The target was the probable transcription termination protein NusA from Thermoplasmata.

Target sequence: MGEITLSNEEMQKIRIASDVTKVDVVDCVETEDKIIFVLKKGFIIFALGRNARNVDTLRKFFKKNVRFVELDDDEEKFIVNLFKPFKIESITIEKVGKRNVAKVEVNSRDKSKVIGKNGRNINAIRELAKRHSSVDDVQIL

Starting binder sequence: NNSKIAELHRRTQETEARVMKIMAQGGDKKKLIKEKRELASILEQLKAIPNLTPAEKKAVDDIIEQVKDLLLLVLELINEGN

This is the structural model for those sequences.
């Protein structure tokens, strides 16, 4: 859908994550507290490694929390993946003018974690949705 | 194969219940690490079941997805509560 442009820093992090996990890492987004690596559909199990040790290795190397997200050709499924590990109660993708907006309901107890401090988690979700789908915005109901 | 699949499913459900309790009680990292190890063990055993029928394969794949999601949750929680 959209073209993905990676900074030199992003490309280096992708390269390191690919080397550690032995899977192809497609993209990453970094926030103040974590790095989210994007994988092709079906590769999360391989990226985790035995006893999920690759997450620990990457966390120690980057000195930040690390999270993996799988791509999916089904846009609703991809948005669901972006919200993991939090469960989605409902999702509707609506066209408003020329923009596609995903309206997502989550359990009220998860809402603050889904948004994140200063909105950093929801903003990362929005960025990845824009990069890898036709969805232009994600709104938490 | 059915008894092994049922055992691993039950262990997954029990692990989910324990993780939810750990979350409610403040997210003790030592307890979460124990649950991570259990989930990884369940996943390896699911992947190792031989000669699955199509129905068994669907059941195993569904449990694998549940284990995956729960393992990702546990990993997030281990790193969150600093």
């Amino acid at each position: 859908m959209g073209e993905i442009t990676l900074s030199n820093e992003e490309m280096q992090k992708i390269r390191i994550a690919s080397d550690v996990t032995k899977v192809d890492v497609v993209d990453c987004v970094e926030t103040e507290d974590k790095i989210i690596f994007v994988l092709k559909k079906g590769f999360i199990i391989f990226a985790l490694g035995r006893n999920a040790r690759n997450v620990d290795t990457l966390r120690k190397f980057f000195k930040k929390n690390v999270r993996f997200v799988e791509l999916d050709d089904d846009e609703e499924k991809f948005i669901v993946n972006l919200f993991k590990p939090f469960k989605i109660e409902s999702i509707t993708i609506e066209k408003v003018g020329k923009r596609n907006v995903a309206k997502v309901e989550v359990n009220s107890r998860d809402k603050s974690k889904v948004i994140g401090k200063n909105g950093r988690n929801i903003n990362a979700i929005r960025e990845l949705a824009k990069r890898h789908s036709s969805v232009d915005d994600v709104q938490i109901l | 194969n059915n008894s092994k699949i049922a055992e691993l499913h039950r262990r997954t459900q029990e692990t989910e219940a324990r993780v939810m309790k750990i979350m409610a009680q403040g997210g003790d990292k030592k307890k979460l690490i124990k649950e991570k190890r259990e989930l990884a063990s369940i996943l390896e055993q699911l992947k190792a079941i031989p000669n699955l029928t199509p129905a068994e394969k669907k059941a195993v794949d569904d449990i694998i997805e549940q284990v995956k999601d729960l393992l990702l949750l546990v990993l997030e929680l281990i790193n969150e509560g600093n």

All structures and binding effects described here were computed, not measured.

The substitution p.Asp69Glu left the binder's predicted hold on the target looser than that of the starting design. In binder helix 3, Asp69 had rested against target Lys84 and formed a salt bridge with it. The mutant could not be placed reliably, which suggested that the same charge on a longer side chain fitted less well.

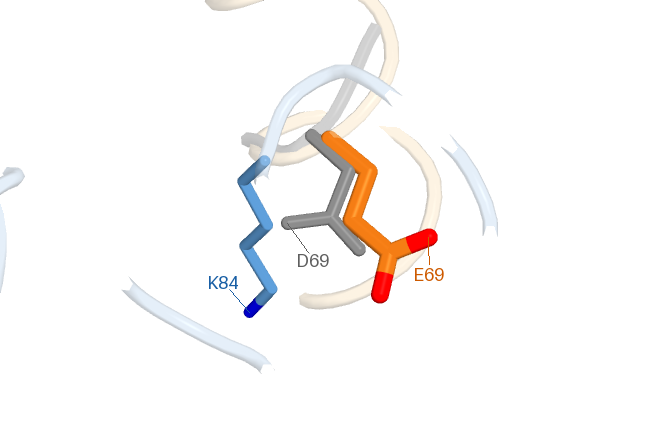
Binder p.Asp69Glu beside target Lys84, with the old side chain gray, the new one orange and the target blue. In every panel, a dashed line is a polar contact in that particular model; a bond that most other predictions lack is treated as absent in the text.

After p.Glu76Lys, the binder was predicted to hold on far more loosely than the starting design. Glu76, in helix 3, had lain against target loop residue Pro85, whereas the mutant had no dependable binding pose. A positive charge may have been unwelcome near target Lys34 and Arg67.

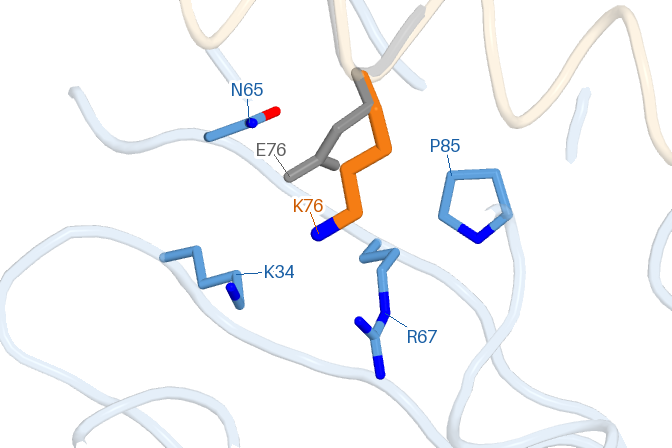
Binder p.Glu76Lys laid onto the earlier pose, with target Lys34, Asn65, Arg67 and Pro85.

Under p.Glu76Tyr, predicted affinity rose sharply, and this mutant became the best design so far. Tyr76 kept the contact with target Pro85 and added Phe86, probably because an aromatic ring suited these nonpolar loop residues. Binder Glu80 meanwhile lost its salt bridge to target Lys113 and settled against target Asn65, close to the like-charged Asp33.

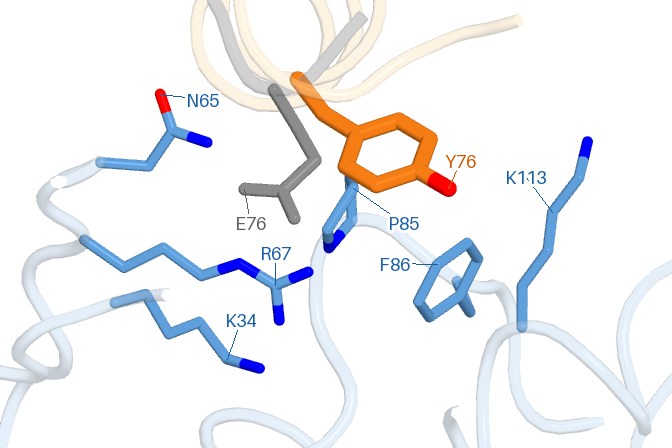
Binder p.Glu76Tyr with target Pro85, Phe86 and Lys113.

With Tyr76 carried forward, p.Lys68Tyr left the modelled hold much looser. In helix 3, Lys68 had touched target Ile44 and paired with target Glu70. Tyrosine kept only Ile44, and binder Leu72 lost its own contact with that residue. The bulky ring may have disturbed the neighboring packing.

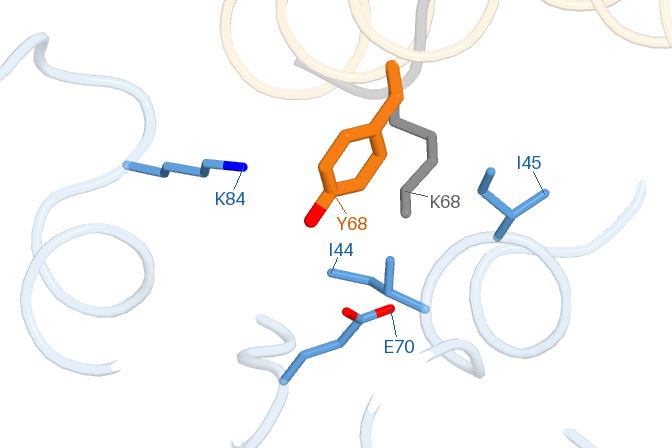
Binder p.Lys68Tyr with target Ile44, Ile45, Glu70 and Lys84.

After p.Tyr76Asp, the binder was expected to hold on far more loosely than the best design so far. No reliable pose emerged. A short, charged side chain presumably could not replace the ring against target Pro85 and Phe86.

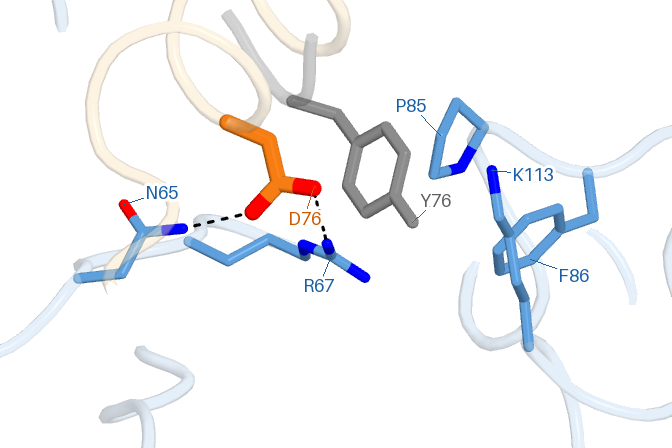
Binder p.Tyr76Asp with target Arg67, Pro85 and Phe86.

Under p.Arg37Lys, computed affinity hardly moved, and Arg37 was retained. Both side chains only grazed target Asn51 from binder helix 2, so this exchange of positive residues apparently had little to alter.

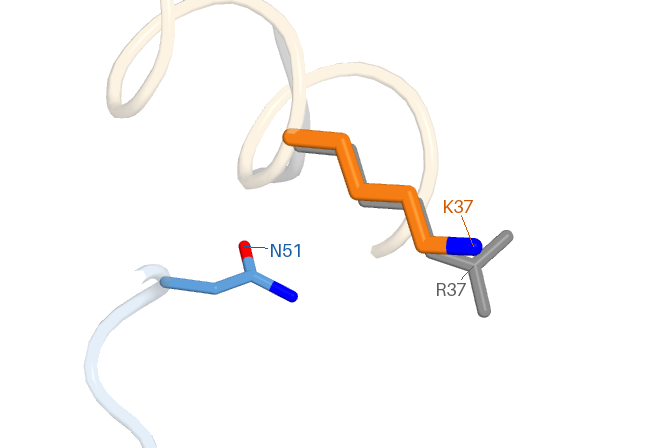
Binder p.Arg37Lys beside target Asn51.

The substitution p.Ala40Phe left the predicted hold tighter, and it joined Tyr76 in the best design so far. In helix 2, Ala40 had met only target Asn51, while phenylalanine also reached Ala52 in the same loop. Binder Leu75 gained contact with target Leu48, and binder Lys36 lost its salt bridge to target Asp56. The fuller packing seemed to outweigh that loss.

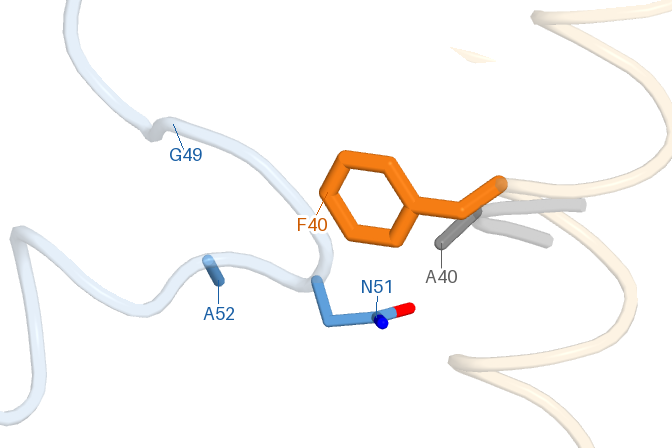
Binder p.Ala40Phe with target Gly49, Asn51 and Ala52.

After p.Lys68Val, the modelled binder held on about as tightly as the best design so far, which kept Lys68. Valine stayed against target Ile45 but gave up Ile44 and the Glu70 salt bridge, and binder Leu75 parted from target Leu48. The bridge thus appeared dispensable, making bulk the likelier problem with tyrosine here.

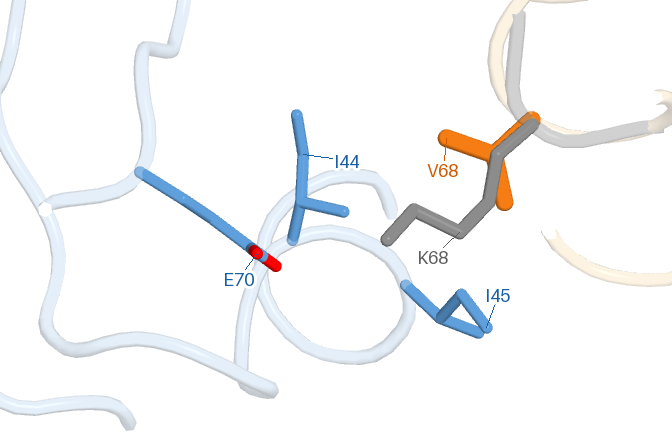
Binder p.Lys68Val with target Ile44, Ile45 and Glu70.

Under p.Leu75Phe, predicted affinity fell steeply. Either side chain reached target Leu48 and Ala52 from helix 3. Binder Asn79 gained a backbone hydrogen bond with target Asn65, while binder Glu80 lost a salt bridge to target Arg67. The ring may have shifted the helix, but the contacts did not clearly explain so large a drop.

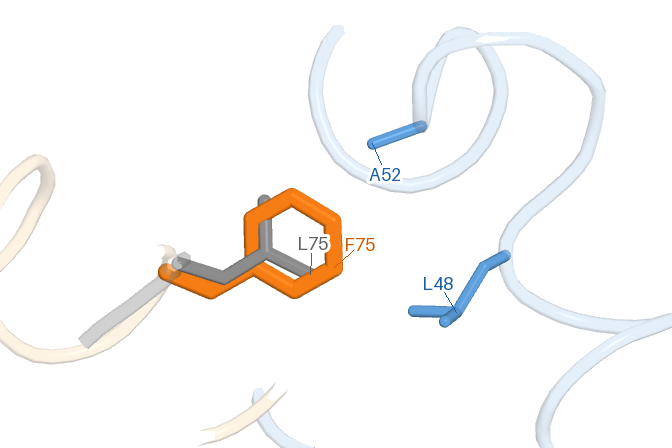
Binder p.Leu75Phe with target Leu48 and Ala52.

The substitution p.Tyr76Arg left the computed hold far looser than that of the best design so far, with no trustworthy pose. Arginine removed the aromatic ring from target Pro85 and Phe86 and, like lysine, probably brought positive charge into already positive surroundings.

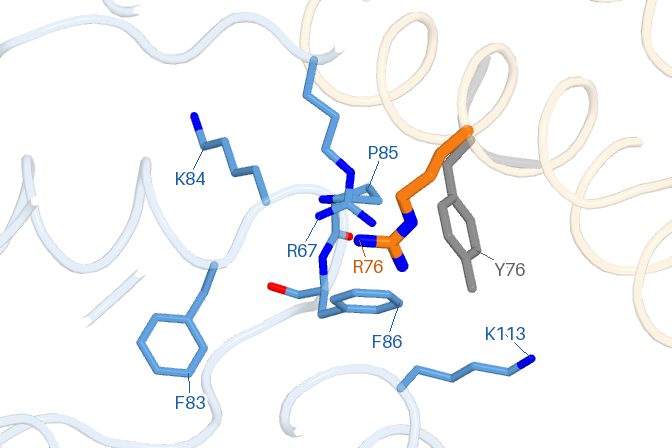
Binder p.Tyr76Arg laid onto the earlier pose, with target Arg67, Lys84, Pro85, Phe86 and Lys113.

After p.Lys36Ser, the binder was predicted to hold on more loosely. In the best design so far, Lys36 reached from helix 2 to form a hydrogen bond with the backbone of target Asn51. Serine made no lasting contact, most likely because it was too short.

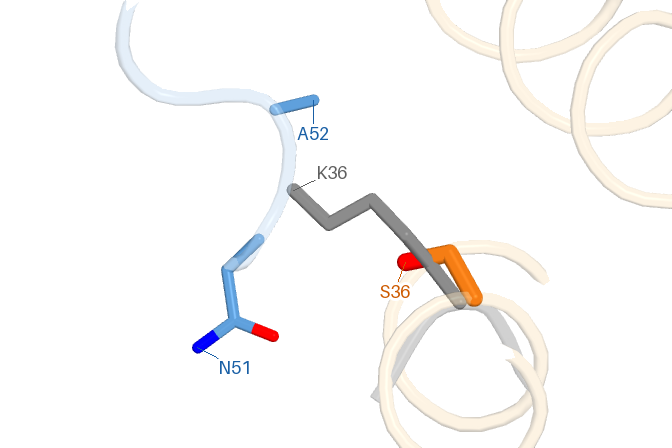
Binder p.Lys36Ser with target Asn51 and Ala52.

Under p.Arg37His, expected affinity stayed about level, and the substitution was not kept. Histidine sat against target Asn51, which arginine had only brushed, but the closer contact brought no evident benefit.

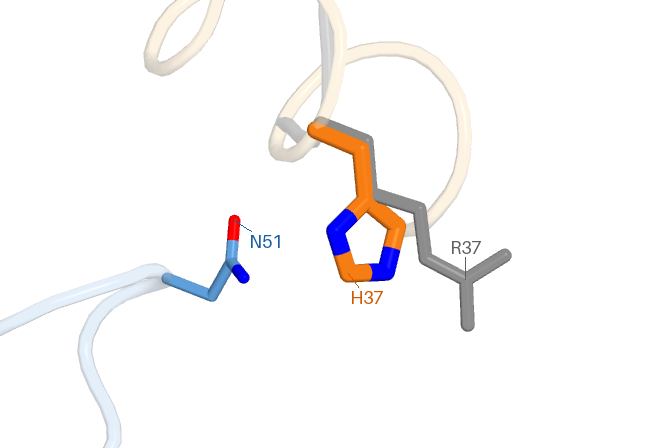
Binder p.Arg37His beside target Asn51.

The substitution p.Leu71Ile left the predicted hold much as it was, so Leu71 stayed. This helix 3 position traded a glancing contact with target Ile45 for one with Leu48. Binder Lys68 drew away from target Ile44, and binder Leu75 from target Leu48, apparently at little cost.

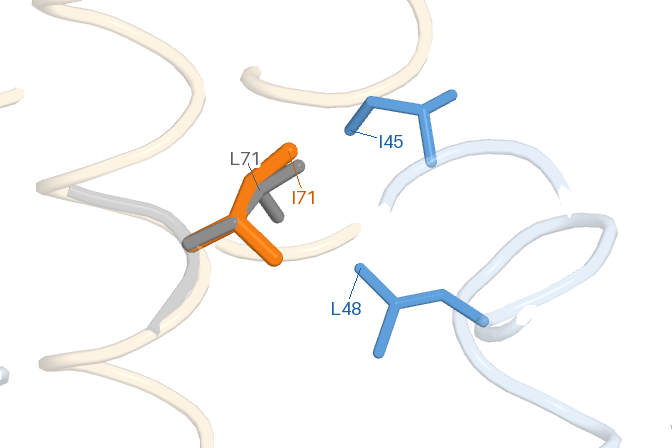
Binder p.Leu71Ile with target Ile45 and Leu48.

After p.Glu80Ile, the modelled binder held on more loosely than the best design so far. Near the end of helix 3, Glu80 had touched target Asn65 and formed a salt bridge with Arg67, whereas isoleucine found no stable partner. Those contacts seemed worth more than any relief from repulsion by target Asp33.

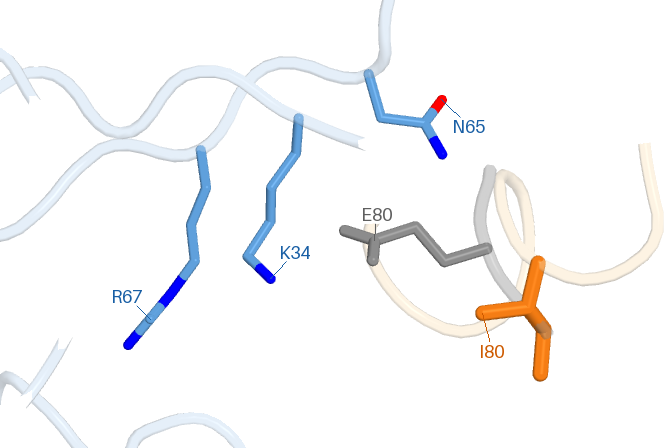
Binder p.Glu80Ile with target Lys34, Asn65 and Arg67.

Under p.Ile33Arg, computed affinity was essentially unchanged, and Ile33 was retained. Neither residue engaged the target consistently from helix 2. The salt bridge between binder Glu80 and target Arg67 disappeared, suggesting that this bridge alone did not account for the value of Glu80.

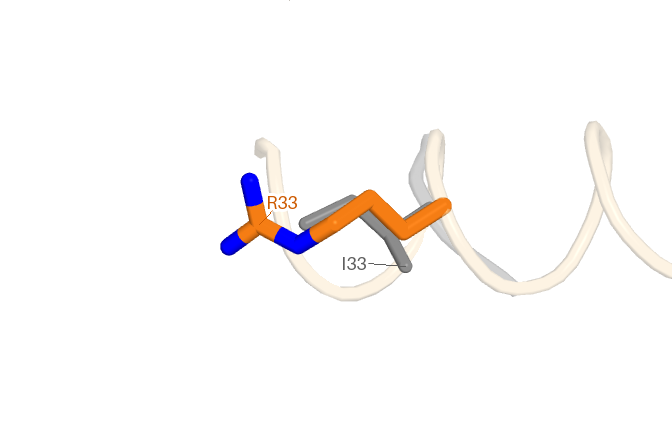
Binder p.Ile33Arg, with no target residue near enough to draw.

The substitution p.Lys47Met left the predicted hold about the same and was not carried forward. Lysine had skimmed target Ile45 from helix 2, while methionine leaned on target Phe46. That nonpolar contact may have been too peripheral to matter.

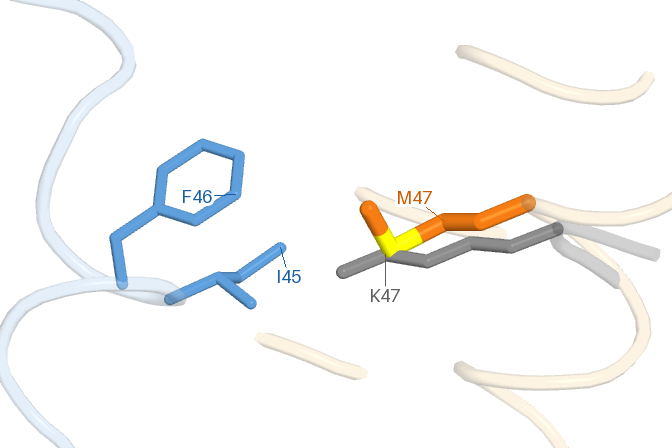
Binder p.Lys47Met with target Ile45 and Phe46.

After p.Leu72Trp, the binder was predicted to hold on far more loosely than the best design so far. In helix 3, Leu72 had contacted target Ile44 and Lys84, but tryptophan kept only Ile44, which binder Lys68 no longer reached. Binder Asn79 gained a backbone hydrogen bond with target Asn65, and binder Glu80 switched its salt bridge from target Arg67 to Lys34. These shifts suggested that the large ring did not fit the space leucine had filled.

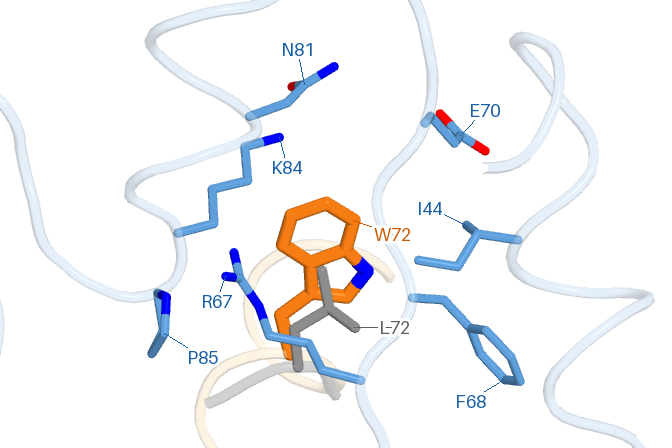
Binder p.Leu72Trp with target Ile44, Arg67, Lys84 and Pro85.

The best design overall carried p.Ala40Phe and p.Glu76Tyr. Its interface was modelled with confidence, and its predicted binding was far stronger than that of the starting design.

Final binder sequence: NNSKIAELHRRTQETEARVMKIMAQGGDKKKLIKEKRELFSILEQLKAIPNLTPAEKKAVDDIIEQVKDLLLLVLYLINEGN

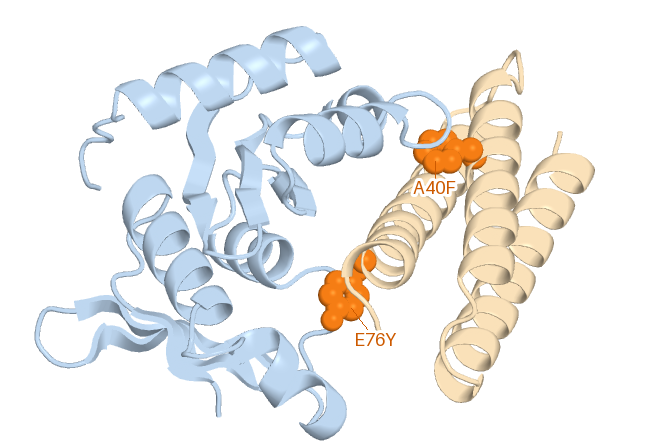
The final complex, with the target pale blue, the binder pale orange and the side chains of binder Phe40 and Tyr76 as orange spheres.

The predictions favored aromatic side chains facing two target loops: above all binder Tyr76 against Pro85 and Phe86, and also binder Phe40 against Asn51 and Ala52. Along helix 3, they favored leucine at position 72, against target Ile44 and Lys84, and at 75, against target Leu48 and Ala52. The preferred polar binder residues were Lys36, long enough to reach the backbone of target Asn51, Asp69, paired with target Lys84, and Glu80, beside target Asn65 and Arg67. Binder Leu43, Glu44, Leu73 and Asn79 also made contacts but were never varied.

Binder position 68 accepted lysine or valine, and the substitutions tried at 33, 37, 47 and 71 made little difference. The predictions argued against charged residues at 76, bulky rings at 68, 72 and 75, a longer acid at 69, a short serine at 36 and a nonpolar isoleucine at 80.